A minibinder for a Gemmata plasmid stabilization system protein

The starting design was a helical minibinder of 91 residues, with its long first helix lying across a plasmid stabilization system protein from Gemmata. Every structure and binding outcome described here was computed, and none was tested by experiment.

Target sequence: MRCTVVWRETALQQLAEIWMGATDRETVNRAVDNVDAELLDDPDQKGEDYFGDRYILNSVIWALYHVVPGDLMVHVLQVGRIGIDRPHERAP

Starting design: SSEEKRRKAAKLLRRIMLLKLVERYITERAREDGAEPDPEDLEEVLSRVREHEEDEDVEEIIEELIAAADDEEKWEELYEEAVAELEEVLQ

Backbone model:
């Protein structure tokens, strides 16, 4: 199942902070590219369950995403630095 | 301000991600057996991106992305401009 990967505003703001604070931006860029590429194919078969969403790890970042199979879409909802950041809890 | 820089960086990152989506669509389709890129299919992909985006600025970018799909030199210009501007945010 080939999908379109869309980064939501919250994830982009988080990525911007990671990028702005990184000492090795090339590693961050590469991790992001790998996440983006990995989620293109069968994203519902990758990663781990996280309360109805999914997450994957790549190098220095984790990404929380949601798969919308009917639209062939993946929404990247949040990103963070592995071992530093935690996913934000959602209000009901 | 640092919030203004973060917001500008996020906007530039969105542009870069969309440019990579266009490049990937073209190159991966061309490398698959029997697959050929079709500009109309890219417009459908970008239409779905538009439907799910929160930021109205995406409308301004979409026409440039469609043009870049047919013009590698244009794609490189847009990508290099976005990367350079992103790096400048931190200067």
């Amino acid at each position: 199942m080939r999908c379109t990967v869309v980064w939501r505003e919250t994830a982009l703001q988080q990525l911007a902070e990671i990028w702005m604070g990184a000492t090795d931006r090339e590693t961050v860029n590469r991790a992001v590219d790998n996440v983006d590429a990995e989620l293109l194919d069968d994203p519902d078969q990758k990663g781990e369950d996280y309360f109805g969403d999914r997450y994957i790890l790549n190098s220095v970042i984790w990404a929380l995403y949601h798969v919308v199979p009917g639209d062939l879409m993946v929404h990247v909802l949040q990103v963070g630095r592995i071992g530093i950041d935690r996913p934000h809890e959602r209000a009901p | 301000s640092s919030e203004e820089k973060r917001r500008k960086a996020a906007k530039l990152l969105r542009r870069i991600m969309l440019l990579k989506l266009v490049e990937r669509y073209i190159t991966e389709r061309a490398r698959e057996d029997g697959a050929e890129p079709d500009p109309e299919d890219l417009e459908e992909v970008l239409s779905r991106v538009r439907e799910h985006e929160e930021d109205e600025d995406v409308e301004e970018i979409i026409e440039e992305l469609i043009a870049a799909a047919d013009d590698e030199e244009k794609w490189e210009e847009l990508y290099e401009e976005a990367v350079a501007e992103l790096e400048e945010v931190l200067q």

In binder helix 1, Leu13 rested on target Leu15 and Ala16, and Met17 on target Trp7 and Val32. Binder Arg14, Lys20 and Glu28 formed salt bridges with target Glu9, Asp33 and Arg2, respectively. Helix 2 covered the target's strands at Thr4, Val6, Met73 and His75, while binder Leu86, Glu87 and Leu90 gathered around target Trp19. All substitutions were made in the binder, and each candidate was built from and compared with the running best.

If p.Arg7Pro, p.Arg48Asn, p.Glu53Tyr and p.Leu86Trp were made, binding was likely to be far poorer. The old residues had lain by target Gln13, Met73, Val6 and Trp19, respectively, but the candidate could not be placed reliably. Proline lacks a backbone amide hydrogen and may have disrupted helix 1. The starting design remained the running best.

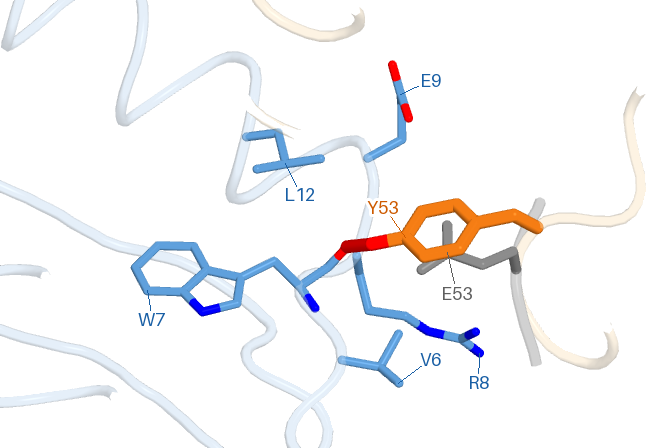
Binder p.Glu53Tyr near target Val6, Trp7 and Arg8, with the old side chain gray, the new one orange and target residues blue. Throughout, dashed lines are the polar contacts of just the one model drawn; the description keeps to bonds found in a majority of the models.

Together, p.Val45Phe and p.Glu54Asp made predicted binding stronger. In helix 2, Phe45 kept valine's contact with target Thr4, which binder Leu21 now also reached. In the following loop, Glu54 had lacked a lasting partner, whereas Asp54 formed a salt bridge with target Arg8 and a hydrogen bond to the backbone of target Glu9. The shorter acid may have suited this site, although the larger ring could also have contributed. Both were carried forward.

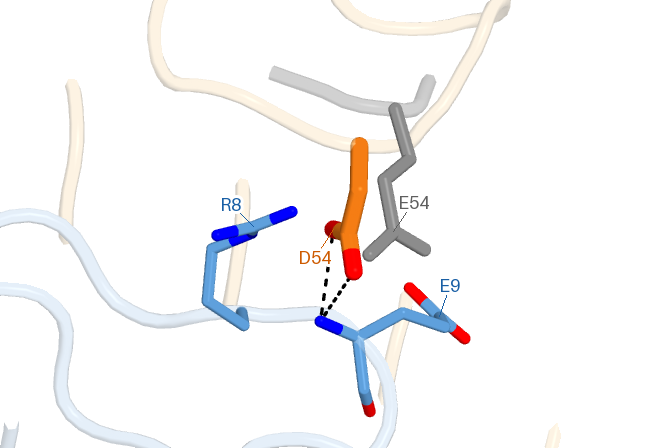
Binder p.Glu54Asp beside target Arg8 and Glu9.

What p.Glu53Gln, p.Glu87Leu and p.Leu90Ile did to predicted binding was weaken it greatly. Binder Glu53 and Glu87 had only grazed the target, while Leu90, in the tail, had nestled against target Trp19, Met20 and Arg25. No dependable pose emerged to show which change mattered, and all were discarded.

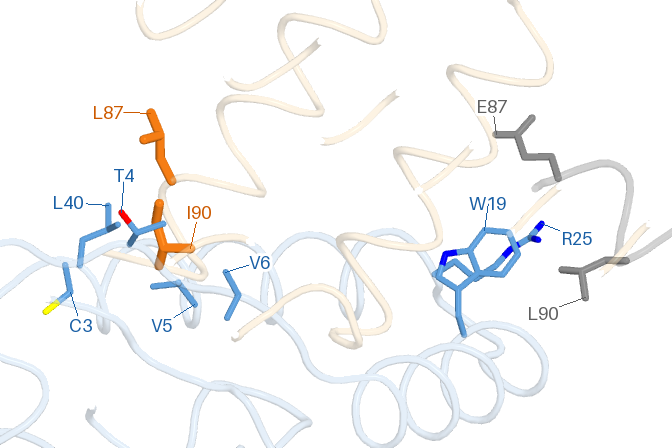
Binder p.Leu90Ile and p.Glu87Leu overlaid on the earlier pose, with target residues including Trp19 and Arg25.

With p.Lys5Arg and p.Asp54Ser, the modelled binder held the target less firmly. Binder Arg5 leaned more fully on target Met20 than lysine had. Ser54 could hydrogen bond to target Arg8, but lost the salt bridge and the bond to the target's Glu9 backbone. A neutral hydroxyl was probably a poor replacement for the carboxylate, and the running best stood.

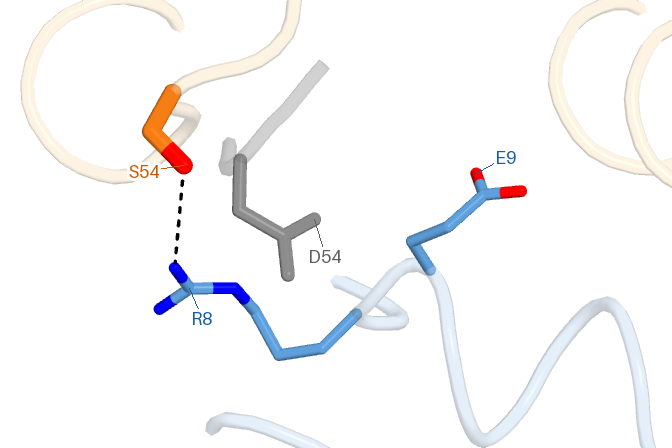
Binder p.Asp54Ser beside target Arg8 and Glu9.

With p.Ala9Trp, p.Arg14Ala, p.Leu21Ile and p.Glu53Trp applied, predicted binding was sharply reduced. No trustworthy pose was found. Alanine could not reproduce binder Arg14's contacts with target Glu9 and Leu12, and tryptophan may have been too bulky where binder Ala9 had faced target Ala16 and Met20. The set was dropped.

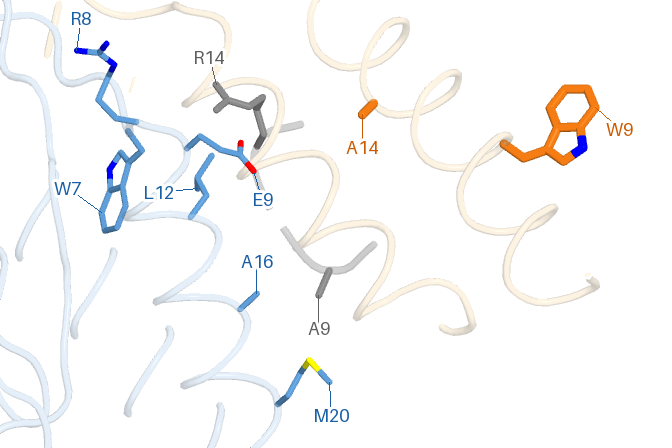
Binder p.Arg14Ala and p.Ala9Trp overlaid on the earlier pose, near target Glu9, Leu12, Ala16 and Met20.

If p.Lys20Val, p.His52Asp, p.Leu86Met and p.Leu90Ile were made, binding was expected to be much poorer. The binder shifted, and none of the new residues kept a stable contact. Valine could not pair with target Asp33. Binder His52 had hydrogen bonded to target Asp71 and His75 and rested on Met73, so aspartate there may have been repelled by Asp71. None was retained.

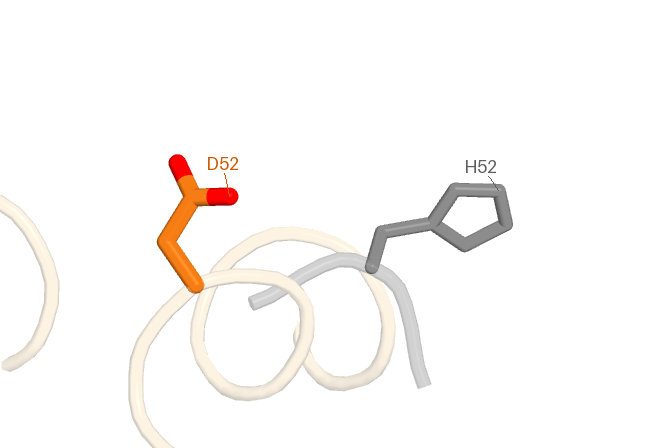
Binder p.His52Asp, with the old binder overlaid on the new pose.

The pair p.Lys20Tyr and p.Glu28Asp made computed binding far weaker and left the pose uncertain. Both affected salt bridges from helix 1, to target Asp33 and Arg2, respectively. Aspartate preserved a negative charge while tyrosine removed a positive one, making binder position 20 the likelier cause. The running best was unchanged.

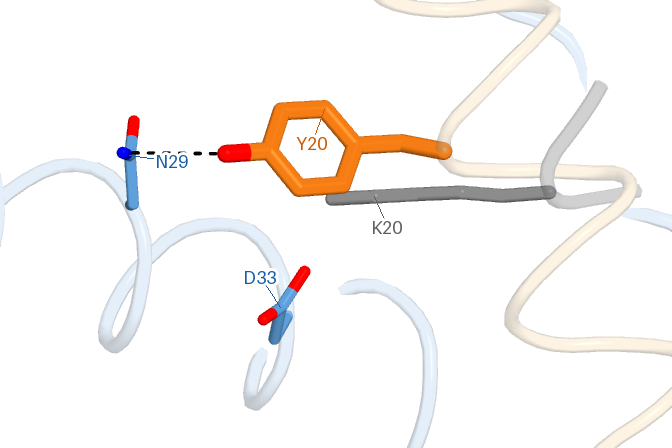
Binder p.Lys20Tyr near target Asn29 and Asp33.

The predicted effect of p.Glu53Ser, p.Asp54Trp, p.Asp55Glu and p.Leu90Tyr was to weaken binding greatly. Binder Tyr90 kept leucine's partners and added a backbone hydrogen bond to target Arg25. However, Trp54 lay against target Arg8 and His75 without a salt bridge, Glu55 pressed on the like-charged target Glu9, and Ser53 had no lasting contact. Poorer charge matching in this loop may have outweighed the tail's gain, and the candidate was set aside.

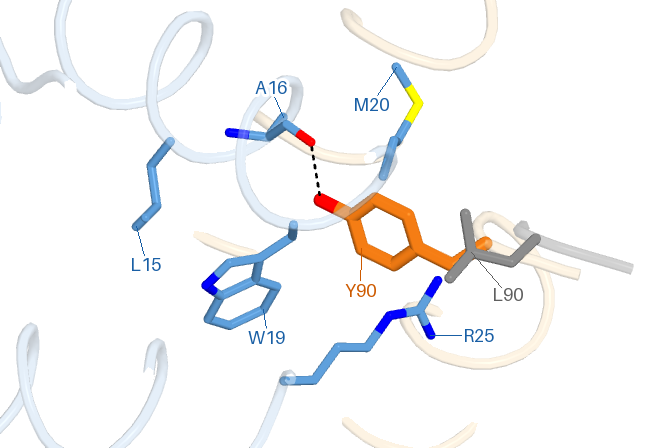
Binder p.Leu90Tyr near target Trp19, Met20 and Arg25.

With p.Arg14Gly, p.Met17Leu, p.Glu28Asp and p.Leu90Pro, the modelled binder held the target far less firmly. All of these positions lost their partners, and binder Asp54 parted from target Arg8. Glycine removed the side chain that had reached target Glu9 and Leu12, and may also have loosened helix 1. The candidate was not kept.

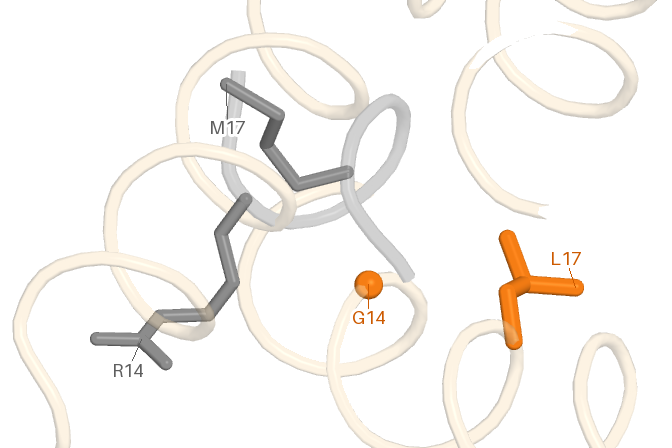
Binder p.Met17Leu and p.Arg14Gly, with the old binder overlaid on the new pose.

With p.Leu13Phe, p.Met17Leu and p.Leu90Pro applied, predicted binding was enhanced. Binder Phe13 kept target Leu15 and reached Trp19 in place of Ala16, while Leu17 stayed on target Trp7 and traded Val32 for Asp36. Pro90 exchanged leucine's packing for a backbone hydrogen bond to target Arg25. Binder Ala9 also settled on target Trp19, so fuller coverage of that ring may have helped. This became the running best, showing that Leu17 and Pro90, shared with the preceding candidate, were acceptable in another combination.

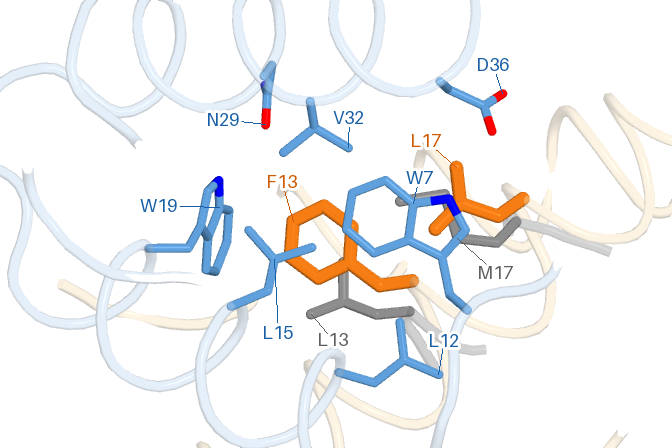
Binder p.Met17Leu and p.Leu13Phe near target Trp7, Leu15, Trp19 and Asp36.

If p.Phe13Leu, p.Leu17Gln, p.Asp54Glu and p.Glu63Asp were made, binding was likely to be far poorer. Binder positions 9, 13 and 89 all lost target Trp19, Gln17 set a polar amide against target Trp7, and Glu54 disengaged. Position 63, in helix 3, stayed outside the interface. Both hydrophobic packing and the loop's grip seem to have suffered, and the running best stood.

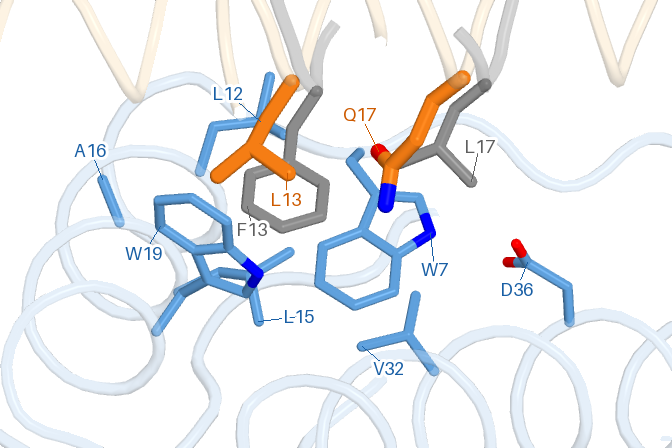
Binder p.Phe13Leu and p.Leu17Gln near target Trp7, Leu15, Ala16 and Trp19.

The combination of p.Lys5Tyr, p.Ala9Ile, p.Pro90Phe and p.Gln91Ser made predicted binding much weaker. Binder Tyr5 stayed on target Met20, Ile9 spread over target Ala16, Trp19 and Met20, and Phe90 met target Trp19 and Arg25. Yet Ser91 lost target Arg25, and the tail's backbone hydrogen bonds to that residue disappeared. Added bulk may have displaced the tail, and none of it was retained.

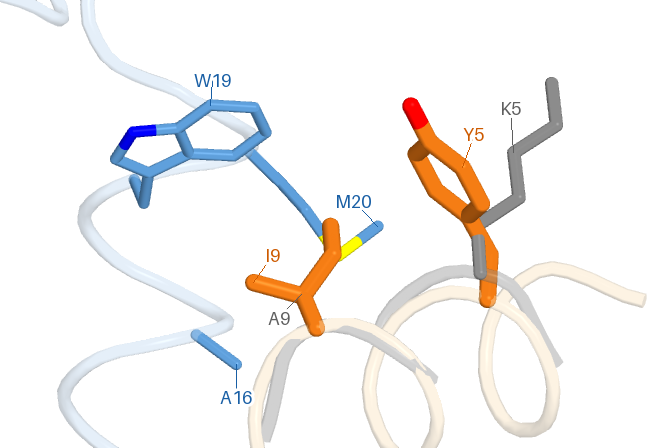
Binder p.Ala9Ile and p.Lys5Tyr near target Ala16, Trp19 and Met20.

What p.Arg24Lys, p.Val49Ser, p.His52Asn and p.Leu86Phe did to computed binding was weaken it severely. Binder Arg24 had paired with target Asp36, and Leu86 had touched target Trp19. Serine and asparagine offered less surface to the target's strands around Val6 and Met73, but without a reliable pose the cause remained open. The set was discarded.

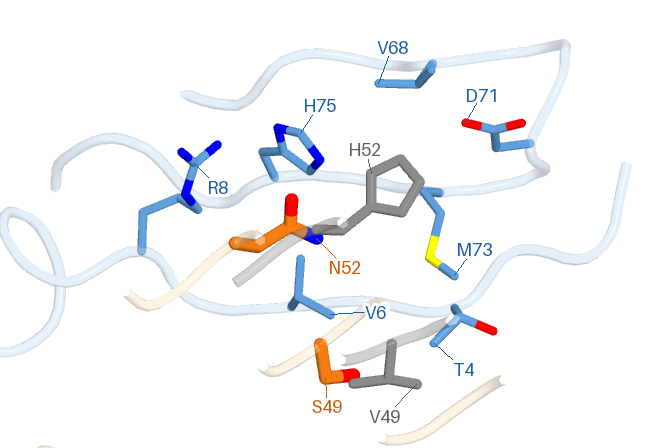
Binder p.His52Asn and p.Val49Ser overlaid on the earlier pose, near target Val6, Asp71, Met73 and His75.

With p.Leu21Met, p.Arg48Ala, p.Val49Pro and p.Leu86Phe, the binder was predicted to hold the target far less firmly, and its placement was doubtful. Binder Leu21 had rested on target Thr4, while Arg48 and Val49 had only brushed the strands. Proline may have distorted helix 2 just ahead of binder His52. Nothing was carried forward.

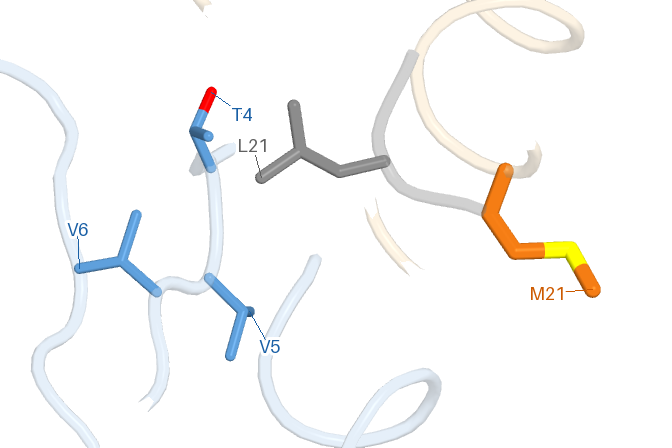
Binder p.Leu21Met overlaid on the earlier pose, near target Thr4, Val5 and Val6.

With p.Ser2Arg, p.Arg24Tyr and p.Asp55Tyr applied, predicted binding was greatly reduced. Binder Ser2 had had no regular partner. The tyrosines removed like charges near target Arg2 and Glu9, but also the possibility of a salt bridge with target Asp36. No credible pose emerged to separate these effects, and the running best stood.

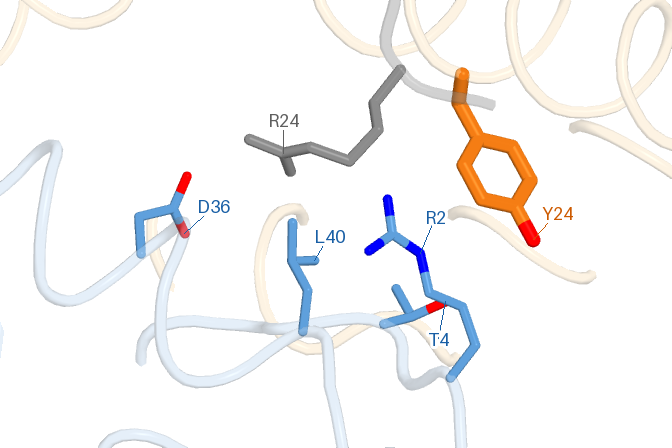
Binder p.Arg24Tyr overlaid on the earlier pose, near target Arg2, Asp36 and Leu40.

If p.Lys5Phe, p.Val49Thr and p.His52Gln were made, binding was expected to be far poorer. The complex could not be modelled with assurance. Glutamine, like aspartate and asparagine, may have failed to match the histidine ring's combination of packing and hydrogen bonding at target Asp71, Met73 and His75, although binder position 52 was never changed alone. The candidate was dropped.

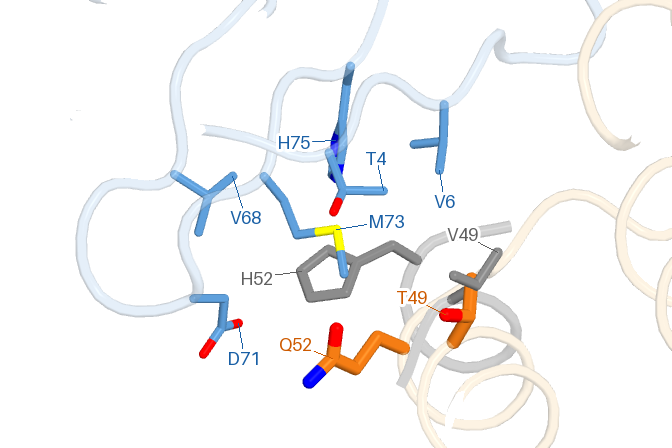
Binder p.His52Gln and p.Val49Thr overlaid on the earlier pose, near target Val6, Asp71, Met73 and His75.

Together, p.Arg48Phe, p.Glu53Asp and p.Pro90Val left predicted binding about the same. Binder Phe48 lay more fully on target Met73 and reached Asp71, and Asp53 kept target Val6. Val90 covered target Trp19, Met20 and Arg25, but the tail's backbone hydrogen bonds were lost, as was binder Ala9's contact with target Trp19. Gains and losses apparently cancelled, and the running best was retained.

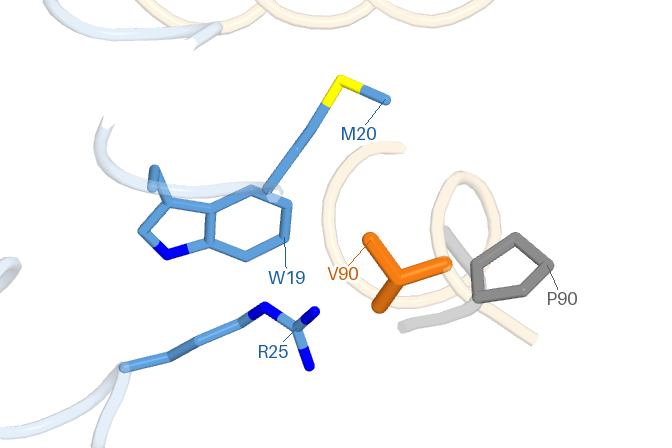
Binder p.Pro90Val near target Trp19, Met20 and Arg25.

The predicted effect of p.Arg6Val, p.Phe13Ile, p.Arg14Lys and p.Glu28Asp was to strengthen binding. Binder Val6 kept target Ala16 and exchanged Glu17 for Met20, while Ile13 added target Ala16 to Leu15 and Trp19. Lys14 stayed on target Leu12 without the salt bridge to Glu9, and Asp28 still paired with target Arg2. Compact hydrophobic side chains may have seated helix 1 more closely, though no substitution was isolated. This became the running best.

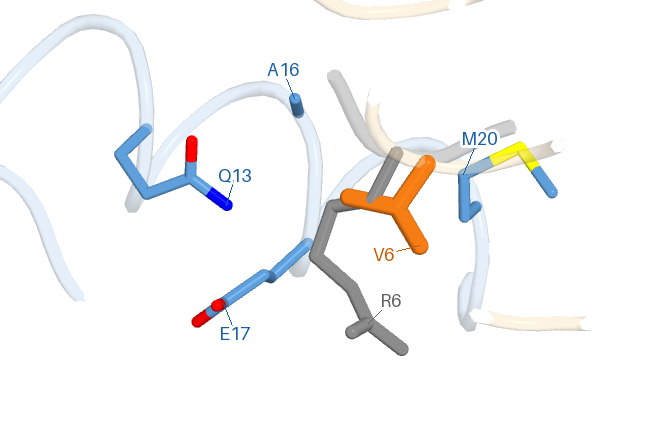
Binder p.Arg6Val near target Ala16, Glu17 and Met20.

With p.Asp28Glu and p.Asp54Glu, the modelled binder held the target far less firmly. Both longer acids kept their partners, including target Arg2 and Arg8, so those contacts did not explain the decline. Elsewhere, binder Ala9 and Ile13 lost target Trp19, and Glu53 lost target Val6, perhaps reflecting a small change in seating. Neither substitution was kept.

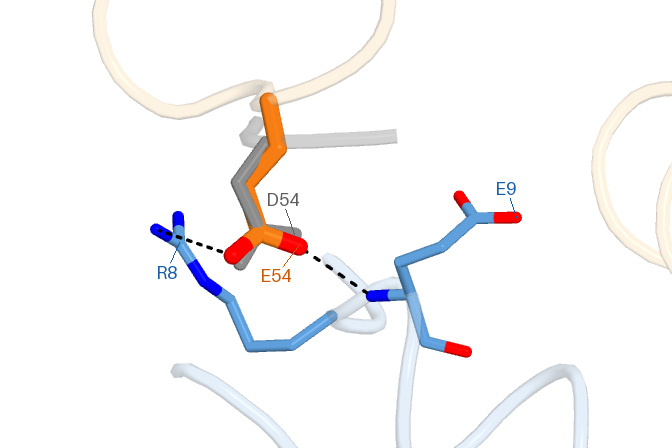
Binder p.Asp54Glu beside target Arg8 and Glu9.

The best design overall carried p.Arg6Val, p.Leu13Ile, p.Arg14Lys, p.Met17Leu, p.Glu28Asp, p.Val45Phe, p.Glu54Asp and p.Leu90Pro. It was predicted to bind far better than the starting design, with a confidently modelled interface.

Final design: SSEEKVRKAAKLIKRILLLKLVERYITDRAREDGAEPDPEDLEEFLSRVREHEDDEDVEEIIEELIAAADDEEKWEELYEEAVAELEEVPQ

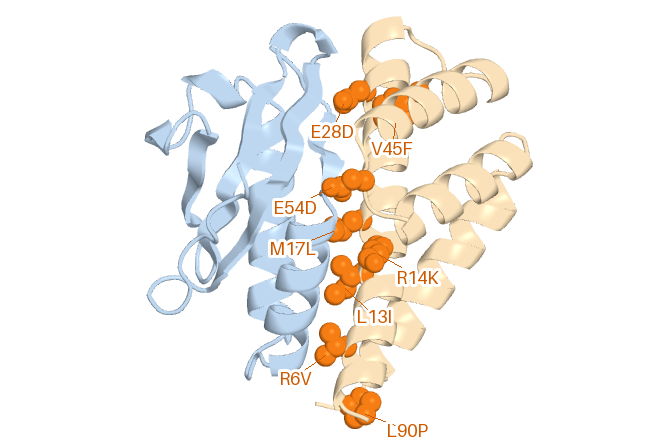
The final complex, with the target pale blue, the binder pale orange and side chains differing from the start shown as orange spheres.

The predictions favored a hydrophobic face on binder helix 1, with Val6, Ala9 and Ile13 covering target Leu15, Ala16, Trp19 and Met20, and Leu17 on target Trp7. Binder Leu21 and Phe45 covered target Thr4, and His52 joined target Asp71, Met73 and His75. At the far end of the chain, Leu86 and Val89 met target Trp19, while the backbone around Pro90 bonded to target Arg25.

Around this packing, the predictions favored matched charges: binder Lys20 for target Asp33, and short acids at binder positions 28 and 54 for target Arg2 and Arg8. At binder position 14, a long side chain on target Leu12 seemed to matter more than a salt bridge. Prolines or glycine within the contacting helices, bulk at position 9, and replacement of Lys20, His52 or Asp54 all accompanied poorer predicted binding. These are changes to avoid, with the caution that each was tested only alongside others.